Engineer: What stands out at this site is an arginine set among aspartates on a helix. The target is nitrogen regulatory protein P-II from Bacillota, and the binder is an antibody Fv, numbered sequentially along each chain.

Target: MNALFLILNETEALNSILEDFVEVGVHGATIIDSQGMGAALTMGDVPIFGGLMRVMHDNNRPYNKVIFTVIKDDRVLDAAVEVVNRHLGDMSKPGVGLMFSVPVNNVWGWTAPVNDD

Starting binder: VH: EVQLVESGGDLVKPGGSLKLSCAASGFTISEDAMSWVRQTPDKRLEWVATIYAQTGSIYYPDTVKGRFTISRDNAKNTLYLQMSSLKSEDTAMYYCTRAEKISKYLPDGMDYWGQGTSVTVSS VL: NIMMTQSPSSLAVSAGEKVTMNCKSSQSLLNSDNQKNYLAWYQQKPGQSPKLLIYWASNRYSGVPDRFTGSGSGTDFTLTISSVQTEDLAVYYCHQDYKLDSQTFGGGTKLEIK

The predicted pose of the binder on its target:
Amino acid sequence: MNALFLILNETEALNSILEDFVEVGVHGATIIDSQGMGAALTMGDVPIFGGLMRVMHDNNRPYNKVIFTVIKDDRVLDAAVEVVNRHLGDMSKPGVGLMFSVPVNNVWGWTAPVNDD
Amino acid sequence: EVQLVESGGDLVKPGGSLKLSCAASGFTISEDAMSWVRQTPDKRLEWVATIYAQTGSIYYPDTVKGRFTISRDNAKNTLYLQMSSLKSEDTAMYYCTRAEKISKYLPDGMDYWGQGTSVTVSS
Amino acid sequence: NIMMTQSPSSLAVSAGEKVTMNCKSSQSLLNSDNQKNYLAWYQQKPGQSPKLLIYWASNRYSGVPDRFTGSGSGTDFTLTISSVQTEDLAVYYCHQDYKLDSQTFGGGTKLEIK
Repeated sequence: MNALFLILNETEALNSILEDFVEVGVHGATIIDSQGMGAALTMGDVPIFGGLMRVMHDNNRPYNKVIFTVIKDDRVLDAAVEVVNRHLGDMSKPGVGLMFSVPVNNVWGWTAPVNDD
Repeated sequence: EVQLVESGGDLVKPGGSLKLSCAASGFTISEDAMSWVRQTPDKRLEWVATIYAQTGSIYYPDTVKGRFTISRDNAKNTLYLQMSSLKSEDTAMYYCTRAEKISKYLPDGMDYWGQGTSVTVSS
Repeated sequence: NIMMTQSPSSLAVSAGEKVTMNCKSSQSLLNSDNQKNYLAWYQQKPGQSPKLLIYWASNRYSGVPDRFTGSGSGTDFTLTISSVQTEDLAVYYCHQDYKLDSQTFGGGTKLEIK
């Protein structure tokens, strides 16, 4: 059982990703508004000029979203990773985002379907 | 056209080792779930190993876990099965299979099978 | 492991007849999250590799004739051939992959044409 985390900088793709998640068997996810360290450093105590802010606003977003979900079935995890890759393409490109999975040992508050062993 | 061609089957003694290969063409092996399935002399089919496309997650039945290793070489578009500590029960025809699964509209079955490669484990 | 039991082990029919064969699992193959039964049917003609006929219990794979119909849910599944052709001489296997670490096949049903 794994938790899938997606740091999504291109937030316009969010709804399309969530729709395809449902189709492959991901029925719930948590979405958090977030800010990267680079955005925090540029907006803190540093004066911001209008021209610089326009370039940053037009080309790079100071805020992103973190989507996470716990996935029991690794077949669904594999499909969810494919959903993300189809919508976002090469994740190594600057400004796209980051995705990773974490093994989950224990979950409390999860109501599993009755179709267990 | 999708093709899967197995090779490397041989006669080996119990306790021996063997490496099977499956050369794939007509698709990219890293994009689909790949499996090994064997058919014993009594015509029973037995699942042996699966590797998933995106995560690379690997599964084995208890009968081969710890003795067999599935792997792939994406540059050669080739799937492998490394077998060790072979037993007479491992005597079978070994098939390489593909299951393309992108959405709920695609088959969840093994839609392509190779011709198989024969492994005999005998004294 | 999930046990898969096929019946009958063999049968012989005349061309044009209807054939029904069964597959039973020791536990339900229905995933309540996506409403799919992780059950497939394979055909193996003499001297050939197995071929996929039916996936998710009732969906025909591309190119499979309409005379092949999969049905059932949960633990009981049926493959029906509505009008058997001579080329349908084969062994038919059911297969489950409900659990990723426990895929199993049934023992097969051999179909012969009189």

Analyst: That is the target's Arg75. At the start, heavy-chain Tyr52 and light-chain Tyr38 and Leu100 lie against it, and light-chain Asp97 pairs with its charge. Heavy-chain CDR-H2 covers the neighbouring Asp74 and Asp78. All structures and binding outcomes here are computer predictions, not measurements.

Engineer: Should heavy-chain G56P, S57T and Y59V, together in CDR-H2, be avoided?

Analyst: Yes, predicted binding drops. Tyr59 hydrogen-bonds to the target's Asp74, whereas the short, nonpolar Val59 makes no lasting contact. Thr57 settles against Asp74 and Pro56 only grazes the target's Asp78. The lost bond is a plausible cause, though the mutations are not separated.

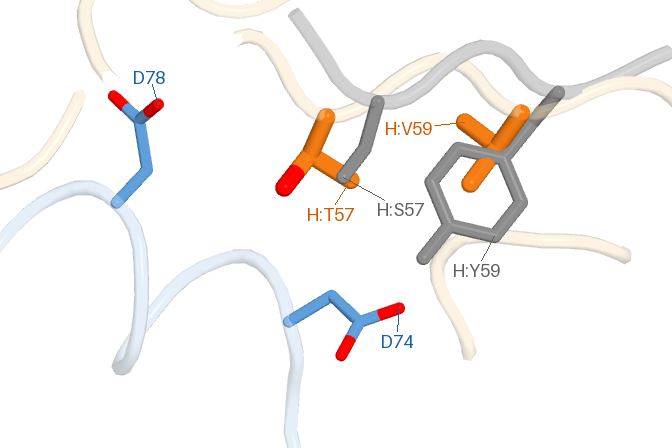
Heavy-chain S57T and Y59V beside target Asp74 and Asp78, with old side chains gray, new ones orange and target residues blue. Throughout, dashed lines are the polar contacts of just the one model drawn; a bond that most other predictions lack is treated as absent in the text.

Engineer: Is heavy-chain S57R alone expected to increase affinity?

Analyst: Yes, an increase is expected. Ser57 hardly reaches the target's Asp74. Arginine, long and positive, lies against it, forms a salt bridge and also hydrogen-bonds to the target's Asn2, which probably explains the gain. This mutant becomes the parent.

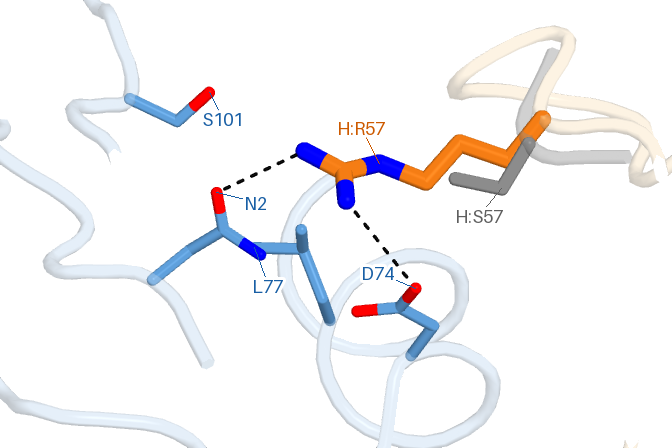
Heavy-chain S57R with target Asn2, Asp74, Leu77 and Ser101.

Engineer: Does heavy-chain Y105N, in CDR-H3, retain less affinity than the parent?

Analyst: No, it is predicted to retain about the same. Tyr105 hydrogen-bonds to the target's Asp20 and rests on Val24, Glu82, Val83 and Arg86. Asparagine keeps none of this, so the contacts do not explain the result. The parent keeps tyrosine.

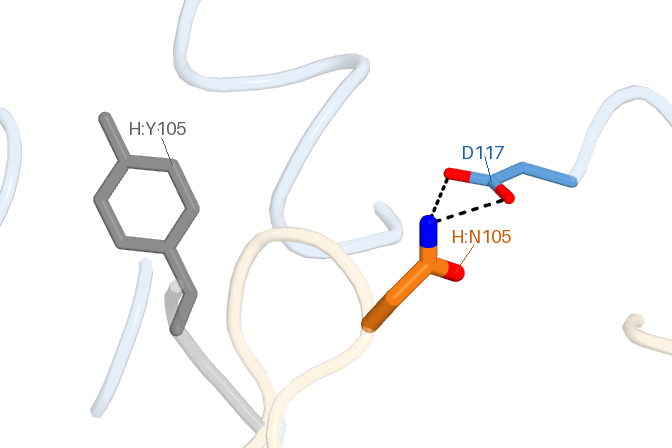
Overlay of heavy-chain Y105N with target Asp117.

Engineer: Would you expect heavy-chain A53P and Y59H with light-chain N31H to loosen the hold?

Analyst: No, the modelled hold tightens. Heavy-chain Pro53 sits against the target's Asp78, which alanine only brushes, and may stiffen the loop. His59 preserves tyrosine's hydrogen bond to the target's Asp74. Light-chain His31, like asparagine, scarcely meets the target's Asp73. No mutation can be credited alone, and all three enter the parent.

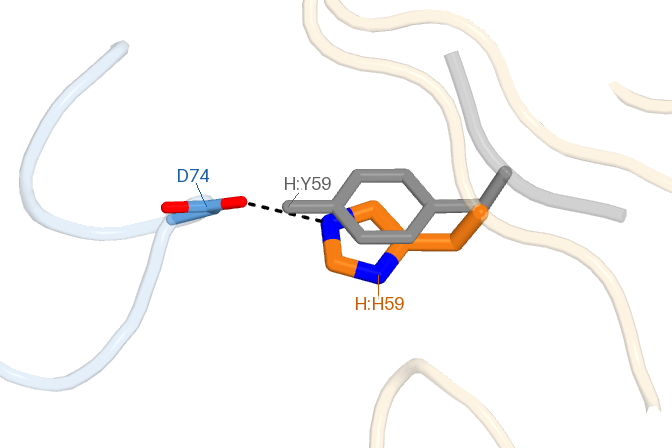
Heavy-chain Y59H with target Asp74.

Engineer: With heavy-chain Y52E and light-chain Y38T and L100K, would the binder hold more firmly?

Analyst: No, far less firmly in the prediction, which finds no reliable pose. All three original side chains lie against the target's Arg75. Swapping two rings and a leucine for smaller or charged groups probably dismantles its surroundings.

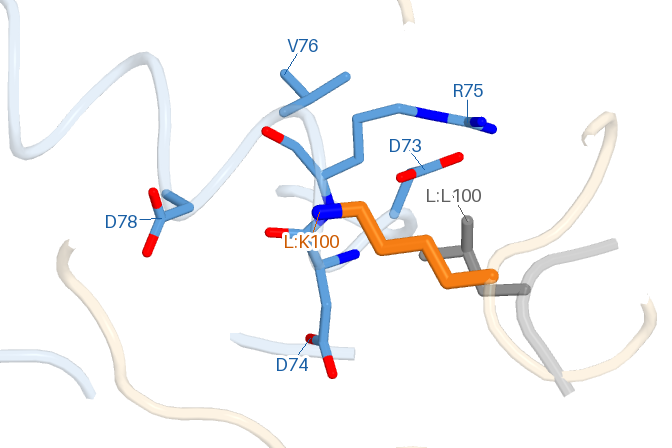
Overlay of light-chain L100K with target Asp73, Asp74, Arg75, Val76 and Asp78.

Engineer: Would heavy-chain P53A and R57S with light-chain Y98V hurt the grip?

Analyst: Yes, predicted binding weakens. Heavy-chain Ala53 draws back from the target's Asp78. Ser57 hydrogen-bonds to the target's Asp74 but lacks the salt bridge and the link to Asn2. Light-chain Val98 gains a backbone hydrogen bond with the target's Arg75, apparently too little to offset the reversions.

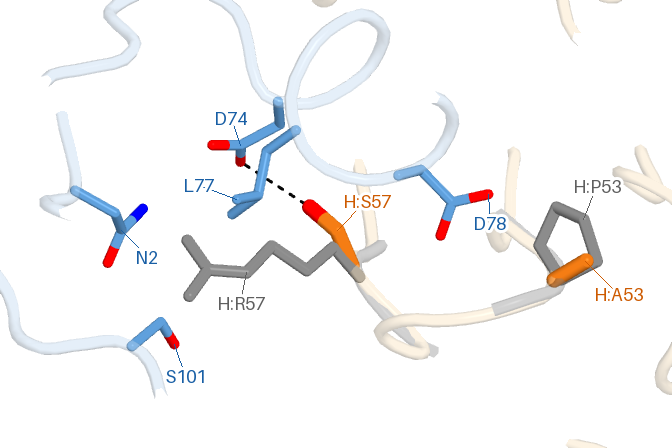
Heavy-chain R57S and P53A with target Asn2, Asp74, Leu77 and Asp78.

Engineer: Should heavy-chain Y52R and R57S with light-chain D33Y be avoided?

Analyst: Yes, predicted binding falls steeply, and the placement is uncertain. The mutant gives up the ring against the target's Arg75 and the salt bridge to its Asp74. It also replaces light-chain Asp33, in CDR-L1, which has a backbone hydrogen bond with the target's His27. Any of these could contribute.

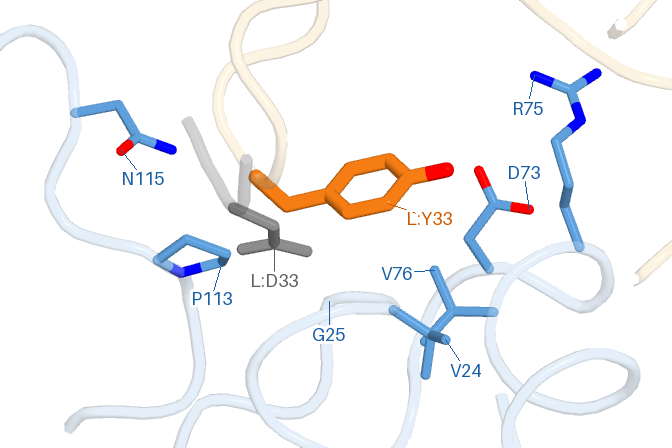
Light-chain D33Y with target Val24, Gly25, Arg75, Val76 and Asn115.

Engineer: Are heavy-chain Y52K and K101T with light-chain D33Y expected to increase affinity?

Analyst: No, a large decrease is expected, without a dependable pose. Lysine puts a flexible positive chain where a ring meets the target's Arg75. Threonine cannot reproduce the salt bridge from heavy-chain Lys101 to the target's Glu82. Their effects cannot be separated from that of D33Y.

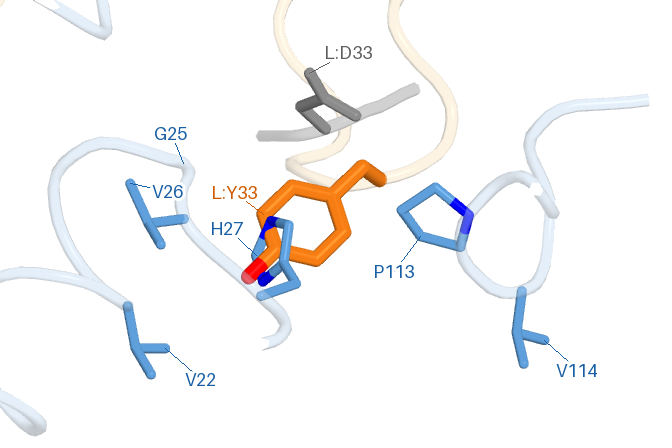
Overlay of light-chain D33Y with target Gly25, Val26, His27 and Val114.

Engineer: Does heavy-chain T55E retain less affinity than the parent?

Analyst: Yes, far less is predicted, and no convincing pose emerges. Thr55 fits against the target's Leu77, Asp78 and Val81, with side-chain and backbone hydrogen bonds to Asp78. Glutamate is probably too long for that niche, and it brings a negative charge up to an aspartate.

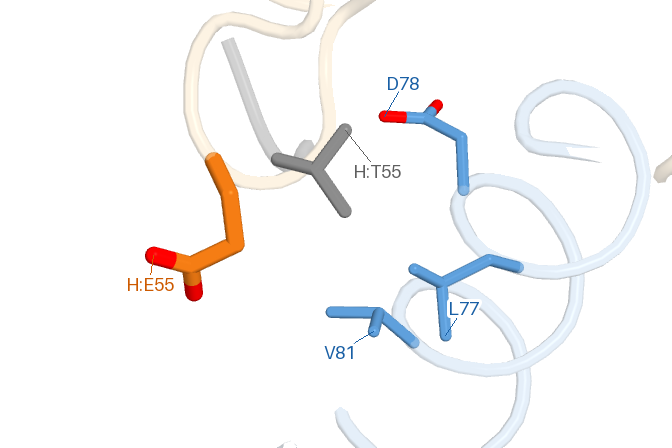
Overlay of heavy-chain T55E with target Leu77, Asp78 and Val81.

Engineer: Would you expect light-chain Q35L to loosen the hold?

Analyst: No, the computed hold is essentially unchanged. Neither glutamine nor leucine keeps steady contact with the target here, so polarity seems to matter little. Glutamine stays.

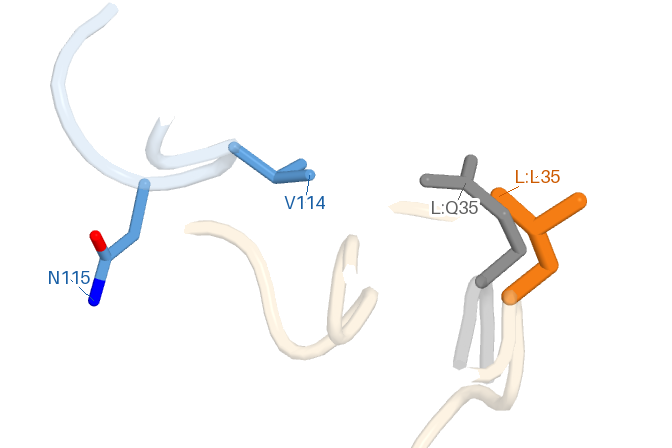
Light-chain Q35L with target Val114 and Asn115.

Engineer: With heavy-chain P53I and Q54S plus light-chain D33N, would the binder hold more firmly?

Analyst: No, much less firmly by prediction, with no trustworthy pose. Heavy-chain Gln54 stretches along the target's Asp78, Val81 and Glu82 to hydrogen-bond with Asn85. Serine is probably too short for that, though losing heavy-chain Pro53 or light-chain Asp33 may also matter.

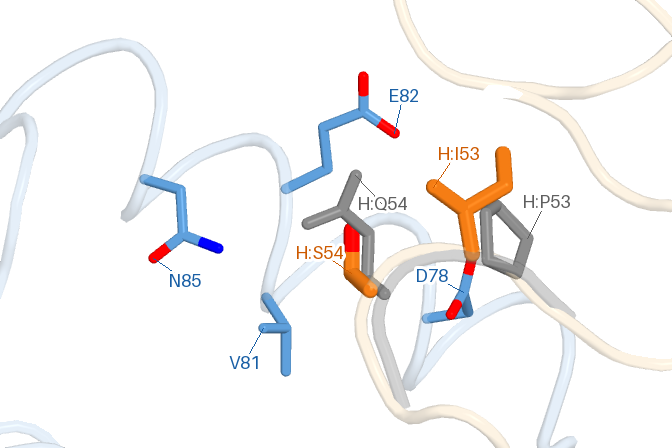
Heavy-chain Q54S and P53I with target Asp78, Val81, Glu82 and Asn85.

Engineer: Would heavy-chain P53R and T55K with light-chain D97E hurt the grip?

Analyst: Yes, predicted binding weakens greatly, and the pose is unresolved. Positive charges might seem to suit the target's Asp78, but these long chains replace compact, close-fitting residues. Both charges at heavy-chain position 55 appear in much weaker predictions, suggesting that fit matters. Lengthening light-chain Asp97, in CDR-L3, may also upset its salt bridge to the target's Arg75.

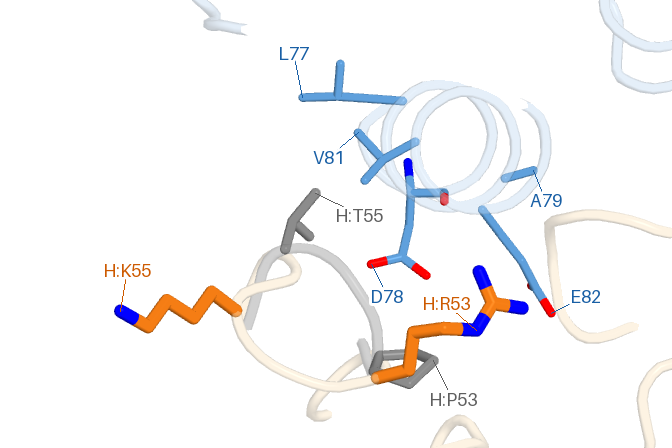
Overlay of heavy-chain T55K and P53R with target Leu77, Asp78, Val81 and Glu82.

Engineer: Should heavy-chain Y52F be avoided?

Analyst: Not necessarily; it is predicted to be neutral. Phenylalanine lies against the target's Arg75 and Asp78 as tyrosine does, so the hydroxyl appears dispensable. The parent is unchanged.

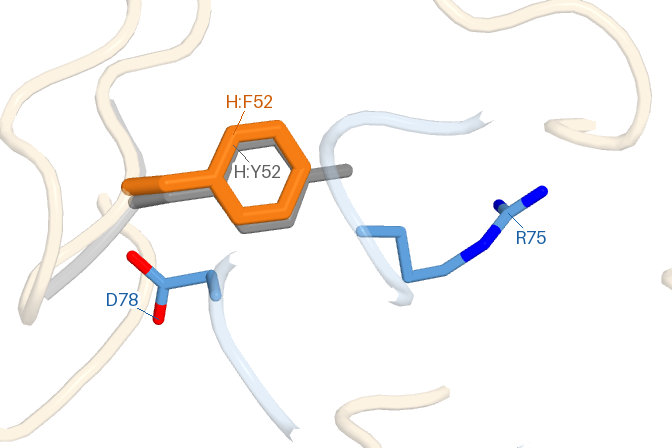
Heavy-chain Y52F with target Arg75 and Asp78.

Engineer: Are heavy-chain P53A and R57S with light-chain D33Y expected to increase affinity?

Analyst: No, a decrease is expected, and the binder docks differently. Heavy-chain Ala53 now meets the target's Glu23, and Ser57 its Ser16 and Asp20. Light-chain Tyr33 lands on the target's Val81, Glu82 and Asn85, instead of His27. These contacts apparently fail to replace those that heavy-chain Pro53 and Arg57 make with the target's Asp78 and Asp74.

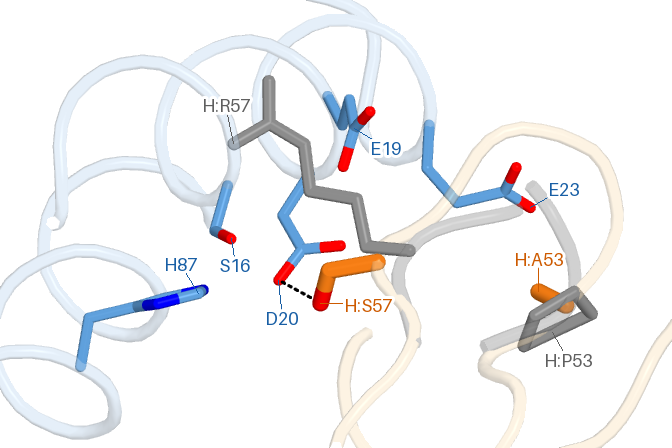
Overlay of heavy-chain R57S and P53A with target Ser16, Glu19, Asp20, Glu23 and His87.

Engineer: Does heavy-chain Y52F with light-chain N34L and Y98V retain less affinity than the parent?

Analyst: No, it is predicted to hold more. Light-chain Asn34 only skims the target's His27, whereas leucine nestles against its hydrophobic Val24 and Val76. Light-chain Val98 makes a backbone hydrogen bond with the target's Arg75, and light-chain His31 now hydrogen-bonds to its Asp73. Heavy-chain Phe52 keeps the ring's contacts and is neutral alone, so the light-chain pair is the likelier source. All three enter the parent.

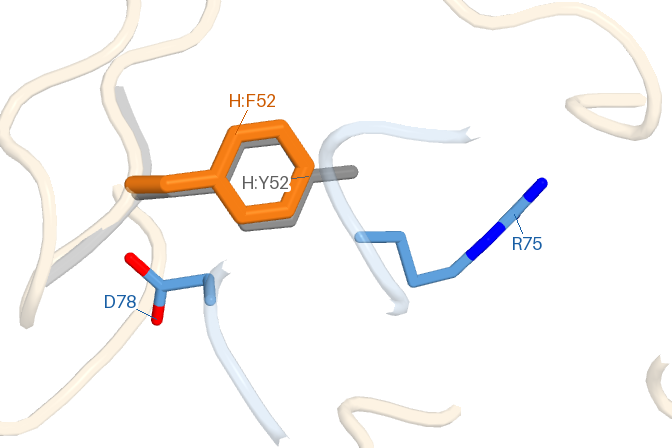
Heavy-chain Y52F with target Arg75 and Asp78.

Engineer: Would you expect heavy-chain F52R and L106Y with light-chain D33L to loosen the hold?

Analyst: Yes, the modelled hold loosens sharply. Heavy-chain Arg52 forms salt bridges with the target's Asp78 and Glu82 but leaves Arg75, while heavy-chain Gln54 loses its contacts with both acids. Heavy-chain Tyr106 extends leucine's contact with the target's Val24 to Arg75 and Ala79. Light-chain Leu33 trades the target's His27 for Val76 and Val114. The new contacts seemingly cannot make up for disturbing CDR-H2.

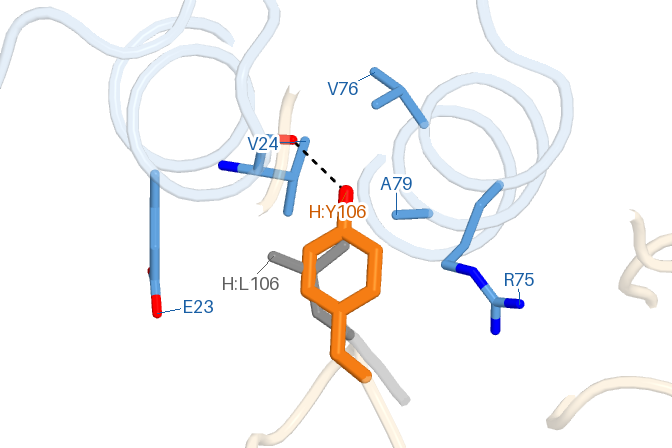
Heavy-chain L106Y with target Glu23, Val24, Arg75, Val76 and Ala79.

Engineer: With heavy-chain Q54E, G56Y and Y105K, would the binder hold more firmly?

Analyst: No, far less firmly in the prediction. None of the new residues keeps steady contact with the target. Glu54 may be repelled by the target's Asp78 and Glu82, and Tyr56 may crowd a spot that glycine leaves open. Since Y105N is tolerated, losing Tyr105's contacts is a less likely cause.

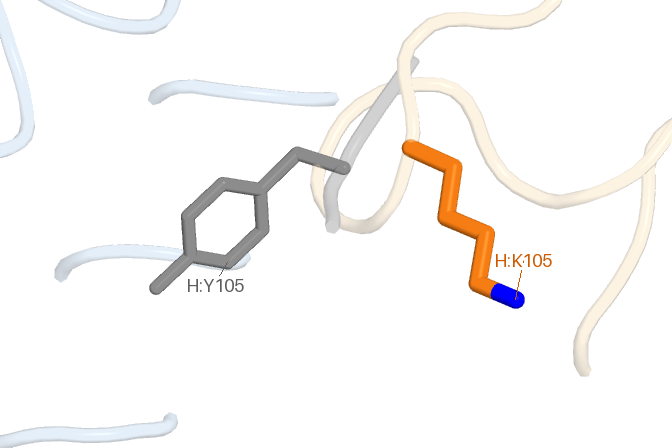
Overlay of heavy-chain Y105K, with no target residue drawn.

Engineer: Which design is best overall?

Analyst: The parent carrying heavy-chain Y52F, A53P, S57R and Y59H with light-chain N31H, N34L and Y98V. Its predicted binding is far better than the starting design's, and its interface is modelled with confidence.

Final binder: VH: EVQLVESGGDLVKPGGSLKLSCAASGFTISEDAMSWVRQTPDKRLEWVATIFPQTGRIHYPDTVKGRFTISRDNAKNTLYLQMSSLKSEDTAMYYCTRAEKISKYLPDGMDYWGQGTSVTVSS VL: NIMMTQSPSSLAVSAGEKVTMNCKSSQSLLHSDLQKNYLAWYQQKPGQSPKLLIYWASNRYSGVPDRFTGSGSGTDFTLTISSVQTEDLAVYYCHQDVKLDSQTFGGGTKLEIK

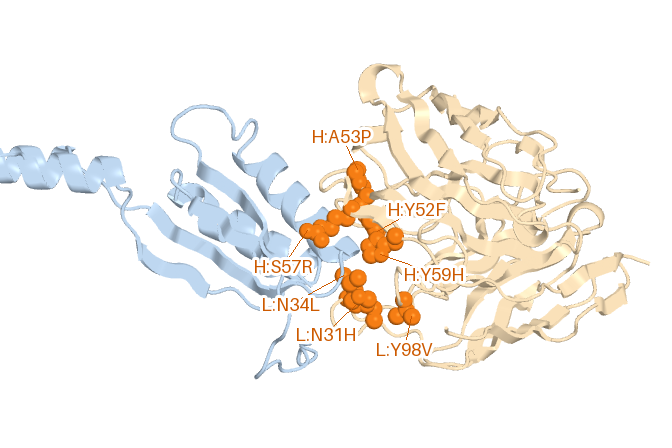
The whole final complex, with the target pale blue, the binder pale orange and side chains that differ from the start as orange spheres.

Engineer: What does this target want from a binder?

Analyst: The predictions favor close cover of its helix from Asp74 to Asn85. In the heavy chain, that means an aromatic ring at 52 against the target's Arg75, and compact Pro53 and Thr55 with a long, neutral Gln54 around its Asp78. For the target's Asp74, they favor heavy-chain Arg57 and a hydrogen-bonding ring at 59. In the light chain, Tyr38, Asp97 and Leu100 surround the target's Arg75, while Leu34 covers its Val24 and Val76.

Heavy-chain 105 tolerates asparagine, and light-chain 35 leucine. The predictions disfavor glutamate at heavy-chain 55 most directly. They also disfavor charged residues at heavy-chain 52 to 55 generally, and replacing light-chain Asp33, though that evidence comes from combined mutations. Even on this acidic surface, a positive charge seems to help only where it leaves the existing fit intact.